Designing a minibinder against endodeoxyribonuclease RusA

Target, endodeoxyribonuclease RusA: MFPVKTEFFLPMKKVPTVTHQEKQVKVVNGKPVFYEPDKLKAARAKLQAHLAKYVPDKPYTGPVRLMVKWCFPVTGKHKNGEYKTSKPDTDNLQKLLKDVMTDLRFWKDDALVASEIVEKFWAEVPGIFIAIEELS

Starting minibinder: QSDEISSAELKEFLSKLKKFKKAKSKKSKVKAANRVLTFYFSLGPKQSLKSLMKKAKKMGFSKKKIKQMKKDFDEVLKLLYKLDEDQ

Predicted complex (target, then binder):
Amino acid sequence: MFPVKTEFFLPMKKVPTVTHQEKQVKVVNGKPVFYEPDKLKAARAKLQAHLAKYVPDKPYTGPVRLMVKWCFPVTGKHKNGEYKTSKPDTDNLQKLLKDVMTDLRFWKDDALVASEIVEKFWAEVPGIFIAIEELS
Amino acid sequence: QSDEISSAELKEFLSKLKKFKKAKSKKSKVKAANRVLTFYFSLGPKQSLKSLMKKAKKMGFSKKKIKQMKKDFDEVLKLLYKLDEDQ
């Protein structure tokens, strides 16, 4: 059986820079309550809107390799292709992305992502490149 | 070993641009433009339009054809990034 690989690019002028690590606390009825900032909710909604058209007809059911390139728009001194070494961290970016992909039913459970490759860099062409490879 | 673009990779990039140019409906043109960028990023994080143009020159493409390649890629970018996120 030949492996199936799906690739797509989400063009975005502004790539999400907010992750779940920015949870906040407010007091409701005298008790602290954790909540998601509006900015994070907006980032999730934006990702969902871009990803919706790439949801497969049937969710992946076997193990997958998820390859992601976070292409942040170049600013200041940074050059195209230079690795980004500032926040957000790649693990937080991947959690945000995989949560949205799970909610959209790319897979039942992101535990199926058995192999994960992630890069983030500054790019003249900003957005998110995604490749999903079905593993045996 | 080398991170240089292969001749086959450049030819595929040009094929994607040709499909973009030939697409007639707005829907098909947007889809074809997205496929250009999808392929562009499959090549690697250090790829740039400049490196694609340099490879085309090494393969013997004319200055006129290389300039057209740049123009077509700029049209892909204009189409895909003109949309306001608020639309």

All structures and binding outcomes here are computer predictions rather than measurements.

1. How does a variant with the binder swaps L37P and Y81K fare against the running best, for now the starting design? Prediction: It fares worse. Y81, in the binder's fourth helix, lies against target P11, M12, K13, V125 and P126 and hydrogen-bonds to the P126 backbone. Lysine gives this up and puts a positive charge near target K13. In the second helix, proline at 37 keeps leucine's contact with target F9, loses V125 and may strain the helix. Either swap could be responsible.

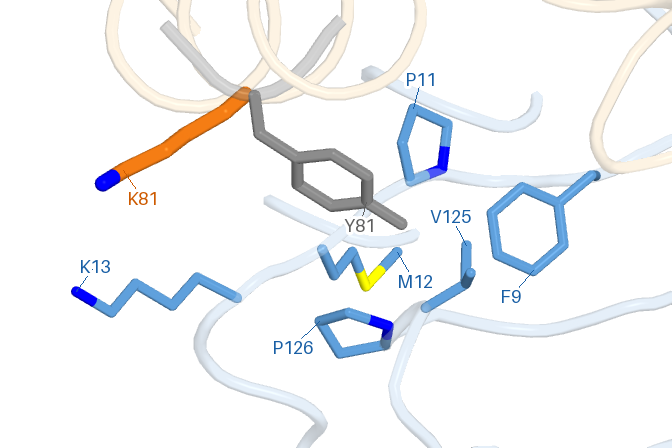
Y81K beside target P11, M12, K13, V125 and P126, with the old side chain gray, the new one orange and the target's residues blue. Here and below, any dashes link polar atoms that lie close in one sampled model; some don't hold up in repeat predictions, and the text doesn't count them.

2. Imagine a binder that differs from the running best only by L37M and Y81D. How would its affinity compare? Prediction: Much lower. No reliable pose emerges, so there are no new contacts to read. Methionine is a fairly mild replacement for leucine, which makes the small, charged aspartate on tyrosine's largely nonpolar site the likelier cause, though neither swap is isolated.

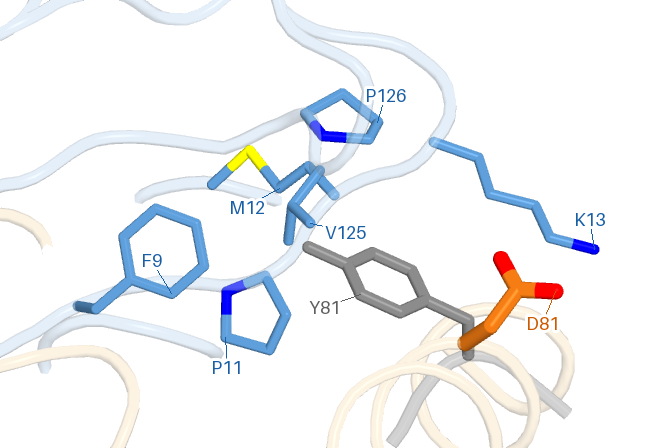
Y81D with target P11, M12, K13, V125 and P126.

3. Are K46A and Y81N together likely to harm binding? Prediction: Yes, severely. Binder K46, in the loop after the second helix, only grazes target G81, whereas alanine settles against G81 and F121. Asparagine at 81, however, retains only target K13, and binder Y40 loses target V125. The missing ring and its hydrogen bond probably outweigh any gain in the loop.

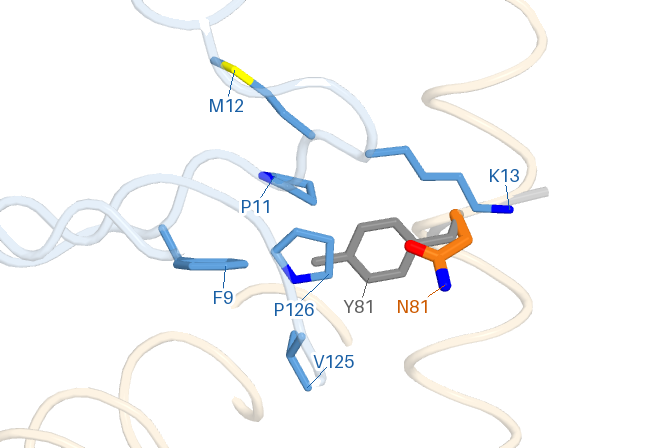
Y81N with target P11, M12, K13, V125 and P126.

4. Do F73Y and L83F disrupt association with the target? Prediction: No, association is essentially unaffected. Both sit in the binder's fourth helix. F73 rests on target V125, while tyrosine just brushes it, and binder Y40 loses V125 too. Position 83 makes no lasting contact with either side chain. These particular contacts with V125 seem dispensable, and the swaps are not kept.

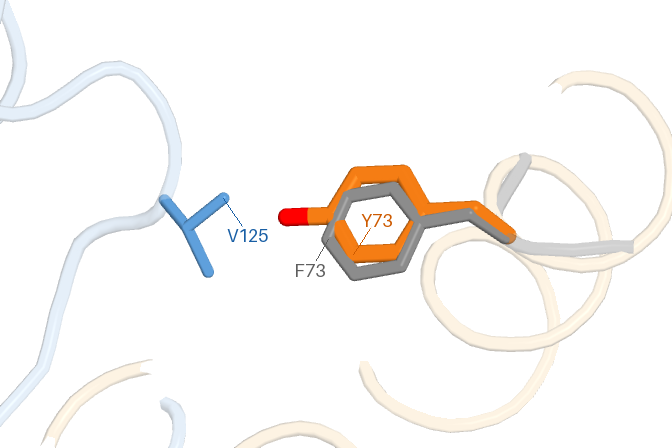
F73Y with target V125.

5. How does the variant with L80K and E85P fare against the running best? Prediction: It fares worse. Lysine at 80 still touches target P11, as leucine does, but brings a like charge near target K53. Binder E85 hardly reaches target K13, and proline instead meets target H50, while binder D86 gains a salt bridge to target K46. Meanwhile binder L37 loses target V125 and binder F41 loses target F121. Charge repulsion or a proline-distorted helix end could explain the decline.

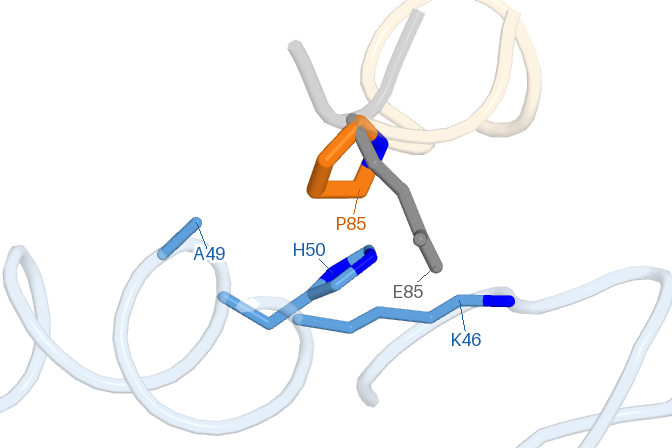
E85P with target K46, A49 and H50, the old binder laid onto the new pose.

6. Suppose the only difference is E85R. How would affinity compare? Prediction: Roughly unchanged. The swap replaces a glutamate in marginal contact with target K13 by a positive charge near that lysine. Repulsion might be expected, but long side chains at the end of a helix can probably turn toward solvent. The running best keeps E85.

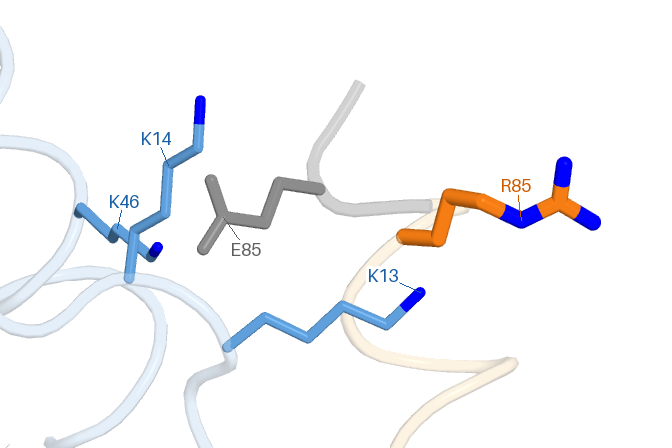
E85R with target K13, K14 and K46.

7. Is the pairing of F41L and Y81W likely to be harmful? Prediction: Yes, very harmful. Binder F41, in the second helix, nestles among target F9, C71, F121, V125 and F129, with its backbone hydrogen-bonded to target K69. Leucine keeps that bond but loses F121 and V125. Tryptophan at 81 holds only target K13 and P126, with no hydrogen bond, so a bigger ring apparently does not reproduce tyrosine's fit. A new contact between binder P45 and target Y83 does not make up for the losses.

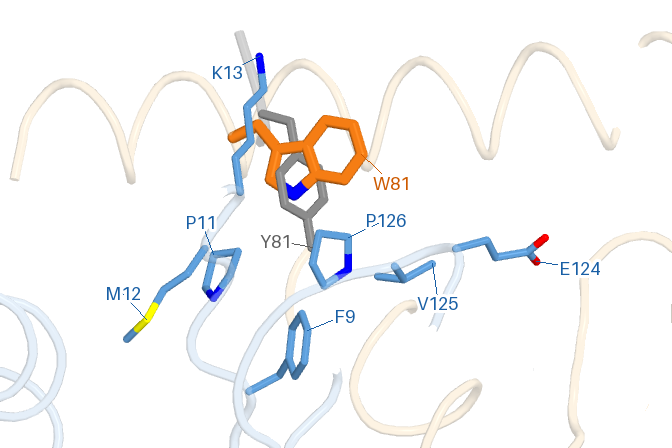
Y81W with target P11, M12, K13, E124, V125 and P126.

8. Do N34F and F41L disrupt association? Prediction: Yes, association is weakened. Binder N34, in the second helix, hydrogen-bonds to target Y54 and the backbone of target F9, and phenylalanine trades these bonds for contact with target P11. Leucine at 41 this time loses target C71 and F121. It covers less of the site than phenylalanine in both variants containing it, but its own cost cannot be separated from that of its partners.

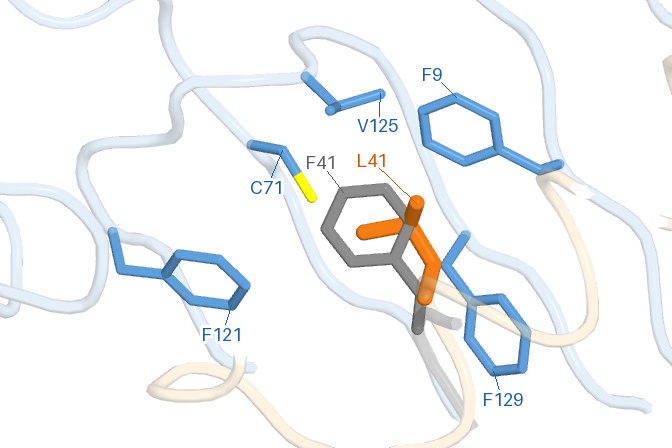
F41L with target F9, C71, F121, V125 and F129.

9. How does the variant with P45L and Q47H fare? Prediction: About as well as the running best. In the binder's loop, P45 touches target F121, and leucine extends to target K69 as well. Histidine at 47 drops the hydrogen bond from the Q47 backbone to target N80, and binder F41 loses F121. Gains and losses may cancel, and neither swap is retained.

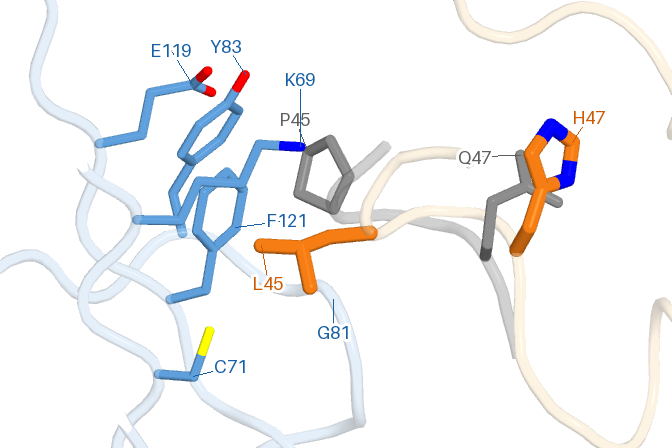
P45L and Q47H with target K69, C71, G81, Y83, E119 and F121.

10. Imagine the running best with only K31D and P45M changed. How would its affinity compare? Prediction: Higher. Methionine at 45 extends proline's contact with target F121 to K69 and C71, and its backbone hydrogen-bonds to target N80. Binder F41 gives up F121, while binder D84 gains target P11. Position 31, in the second helix, has no steady contact before or after. The long, flexible methionine is the likelier contributor, although the charge reversal may also matter. Both swaps enter the running best.

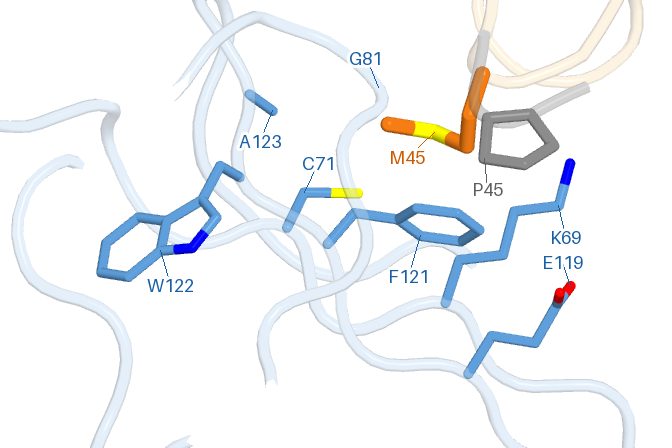
P45M with target K69, C71, G81, E119, F121, W122 and A123.

11. Are L77A and L80D likely to harm binding? Prediction: Yes, greatly. In the binder's fourth helix, L77 leans on target V125, which alanine cannot reach. Aspartate at 80 still meets target P11 but sets a charge against its nonpolar ring. Binder Y40 loses V125 and binder D84 loses P11. Gains elsewhere, including a hydrogen bond from binder N34 to the target F9 backbone, apparently cannot replace the hydrophobic packing.

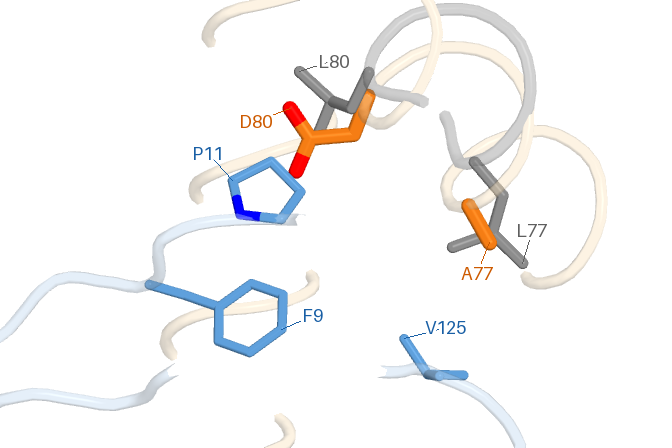
L80D and L77A with target F9, P11 and V125.

12. Do L77V and D84H disrupt association? Prediction: Yes, association is strongly disrupted. The shorter valine scarcely reaches target V125, and binder Y40 again loses it. Binder D84, in the fourth helix, touches target P11, M12 and H50, forms a salt bridge with target K46, and hydrogen-bonds to H50 and the K13 backbone. Histidine holds none of these contacts. Both swaps plausibly contribute.

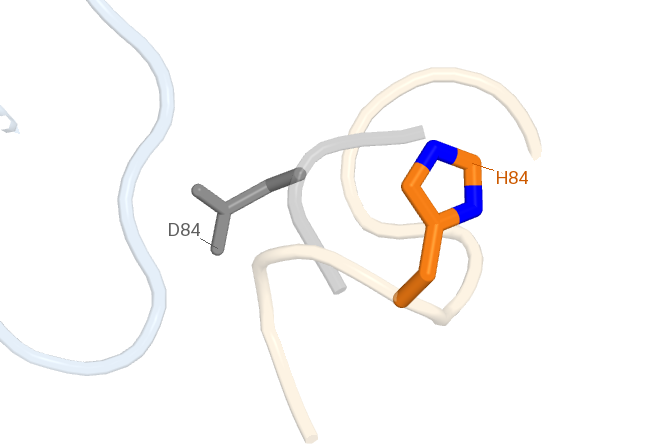
D84H, with the old binder laid onto the new pose and no target residue close enough to be drawn.

13. How does the Y81F variant fare against the running best? Prediction: It fares worse. Phenylalanine preserves tyrosine's contacts with target P11, M12, K13, V125 and P126, but lacks the hydroxyl that bonds to the P126 backbone. Binder D84 also slips off P11. Because this swap stands alone, it suggests that the hydroxyl adds something beyond the ring's packing.

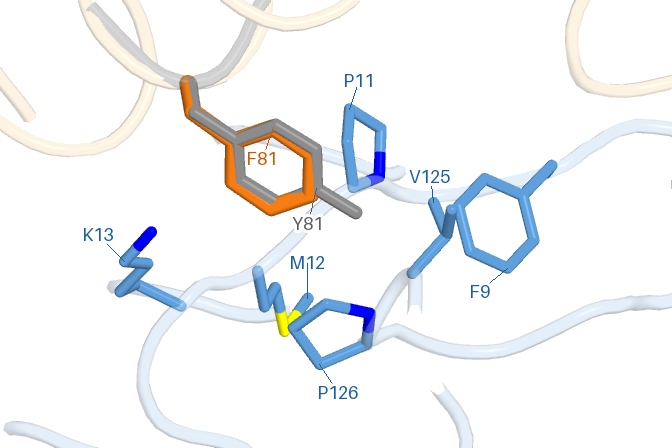
Y81F with target P11, M12, K13, V125 and P126.

14. Suppose Y81R is the only change. How would affinity compare? Prediction: Much lower. Arginine leaves tyrosine's site and merely skims target E124, and binder D84 loses target P11. The drop is larger than with phenylalanine, which suggests that a ring seated here matters as well as its hydrogen bond. The contacts do not explain why the earlier variant with lysine at 81 suffers less.

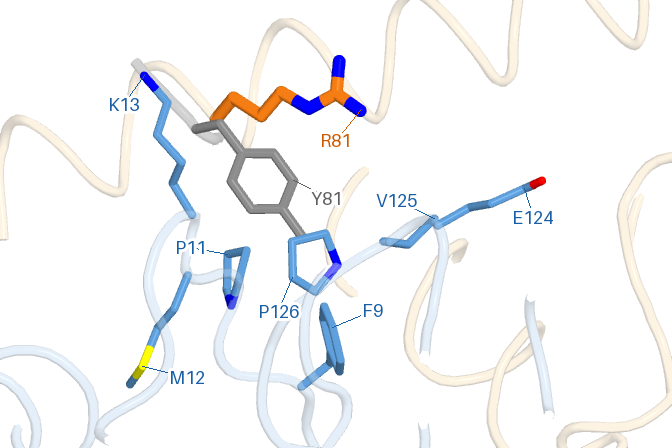
Y81R with target P11, M12, K13, E124, V125 and P126.

15. Is D84F likely to harm binding? Prediction: Yes, it is likely harmful. Phenylalanine touches target P11 and H50 but loses M12, the salt bridge to target K46, and the hydrogen bonds to H50 and the K13 backbone. Binder S42 gains target F129 without rescuing the variant. As with histidine at 84, the result suggests that this polar patch suits a small acidic side chain better than a ring.

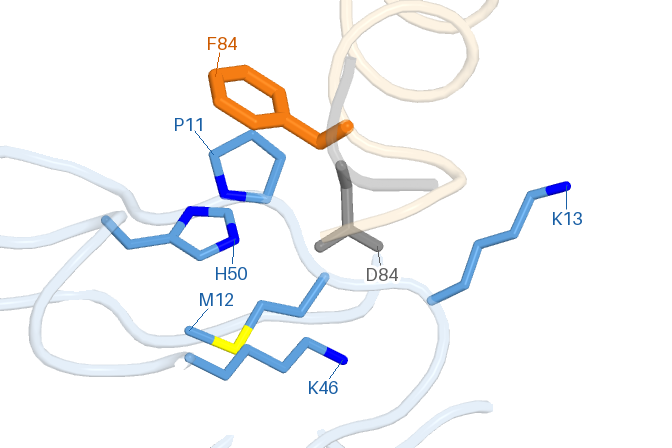
D84F with target P11, M12, K13, K46 and H50.

16. Does F41H disrupt association? Prediction: No, association is promoted. Histidine keeps phenylalanine's contacts with target F9, C71, V125 and F129 and adds a hydrogen bond to the V125 backbone, while the bond from the binder's backbone to target K69 is lost. Binder S42 gains F129 and binder D84 loses target P11. The benefit probably comes from a flat ring that both fills the site and satisfies a backbone group, which leucine cannot do. F41H joins the running best.

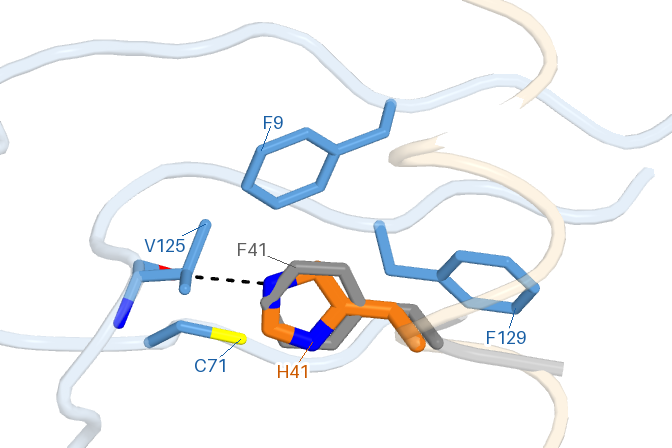
F41H with target F9, C71, V125 and F129.

17. How does the S42I variant fare against the running best? Prediction: About equally. Binder S42, in the second helix, touches target F129, and isoleucine reaches target E7 as well. Binder R35 gains a hydrogen bond to the E7 backbone, but binder H41 loses target C71. The extra bulk seems to redistribute contacts with no net benefit, so serine stays.

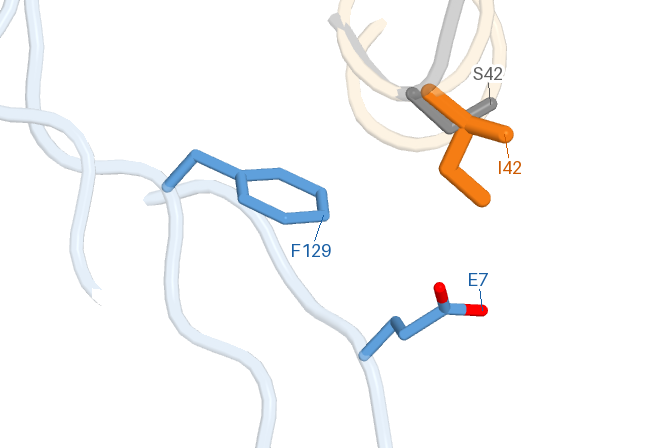
S42I with target E7 and F129.

18. Imagine a binder that differs only by E12T and L49F. How would its affinity compare? Prediction: Comparable. Neither E12 in the binder's first helix nor L49 in its third has a lasting target contact, and threonine adds none. F49 forms a hydrogen bond to target E124, but through its backbone, with no packing by the ring. Both positions appear peripheral, and the swaps are not kept.

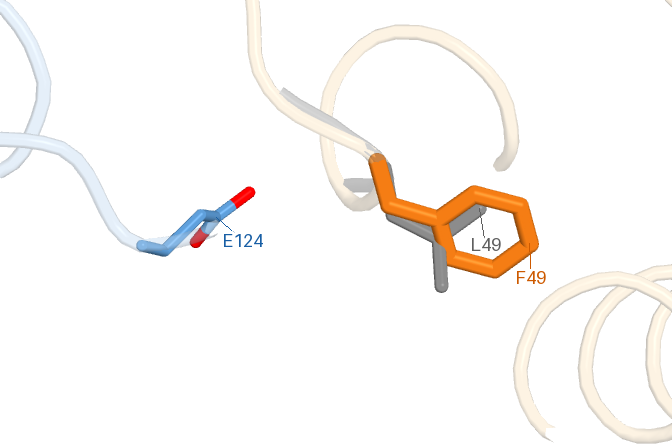
L49F with target E124.

The best design overall is variant 16, which carries K31D, F41H and P45M. It is predicted to bind far better than the starting design, with a confidently modelled interface.

Final minibinder: QSDEISSAELKEFLSKLKKFKKAKSKKSKVDAANRVLTFYHSLGMKQSLKSLMKKAKKMGFSKKKIKQMKKDFDEVLKLLYKLDEDQ

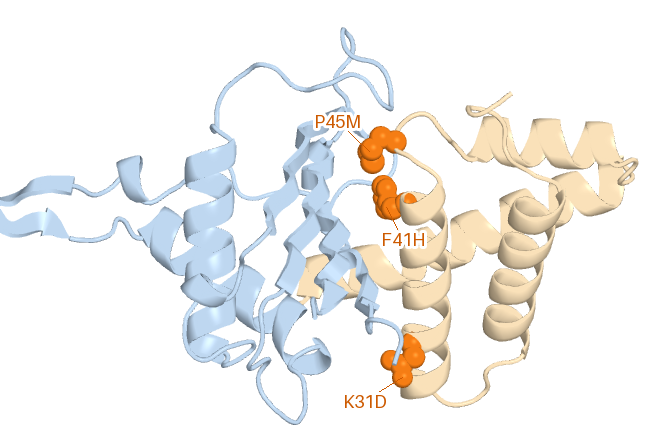
The whole final complex, with the target pale blue, the binder pale orange and the side chains that differ from the start as orange spheres.

The predictions favor a binder that covers RusA's nonpolar surface with side chains that also make well-placed hydrogen bonds. Binder positions 41 and 81 show this most clearly: histidine at 41 sits among target F9, C71, V125 and F129 and bonds to the V125 backbone, while tyrosine at 81 spans target P11 to K13, V125 and P126 and bonds to the P126 backbone. At binder position 84, the predictions favor aspartate, which engages target K46, H50 and the K13 backbone.

The evidence for other positions comes from paired swaps and is less certain. It favors a long, flexible methionine at binder position 45, against target K69, C71 and F121, and leucines at 37, 77 and 80 to cover target F9, V125 and P11. Binder T38, never varied, adds a hydrogen bond to the target F9 backbone. Positions 12, 42, 49, 73, 83 and 85 tolerate at least one swap with little predicted effect.

The predictions argue against replacing binder Y81, even with another aromatic residue, and against a ring at 84. More tentatively, they disfavor leucine at 41, phenylalanine at 34, shorter side chains at 77, a charge at 80, and proline in the helices that meet the target.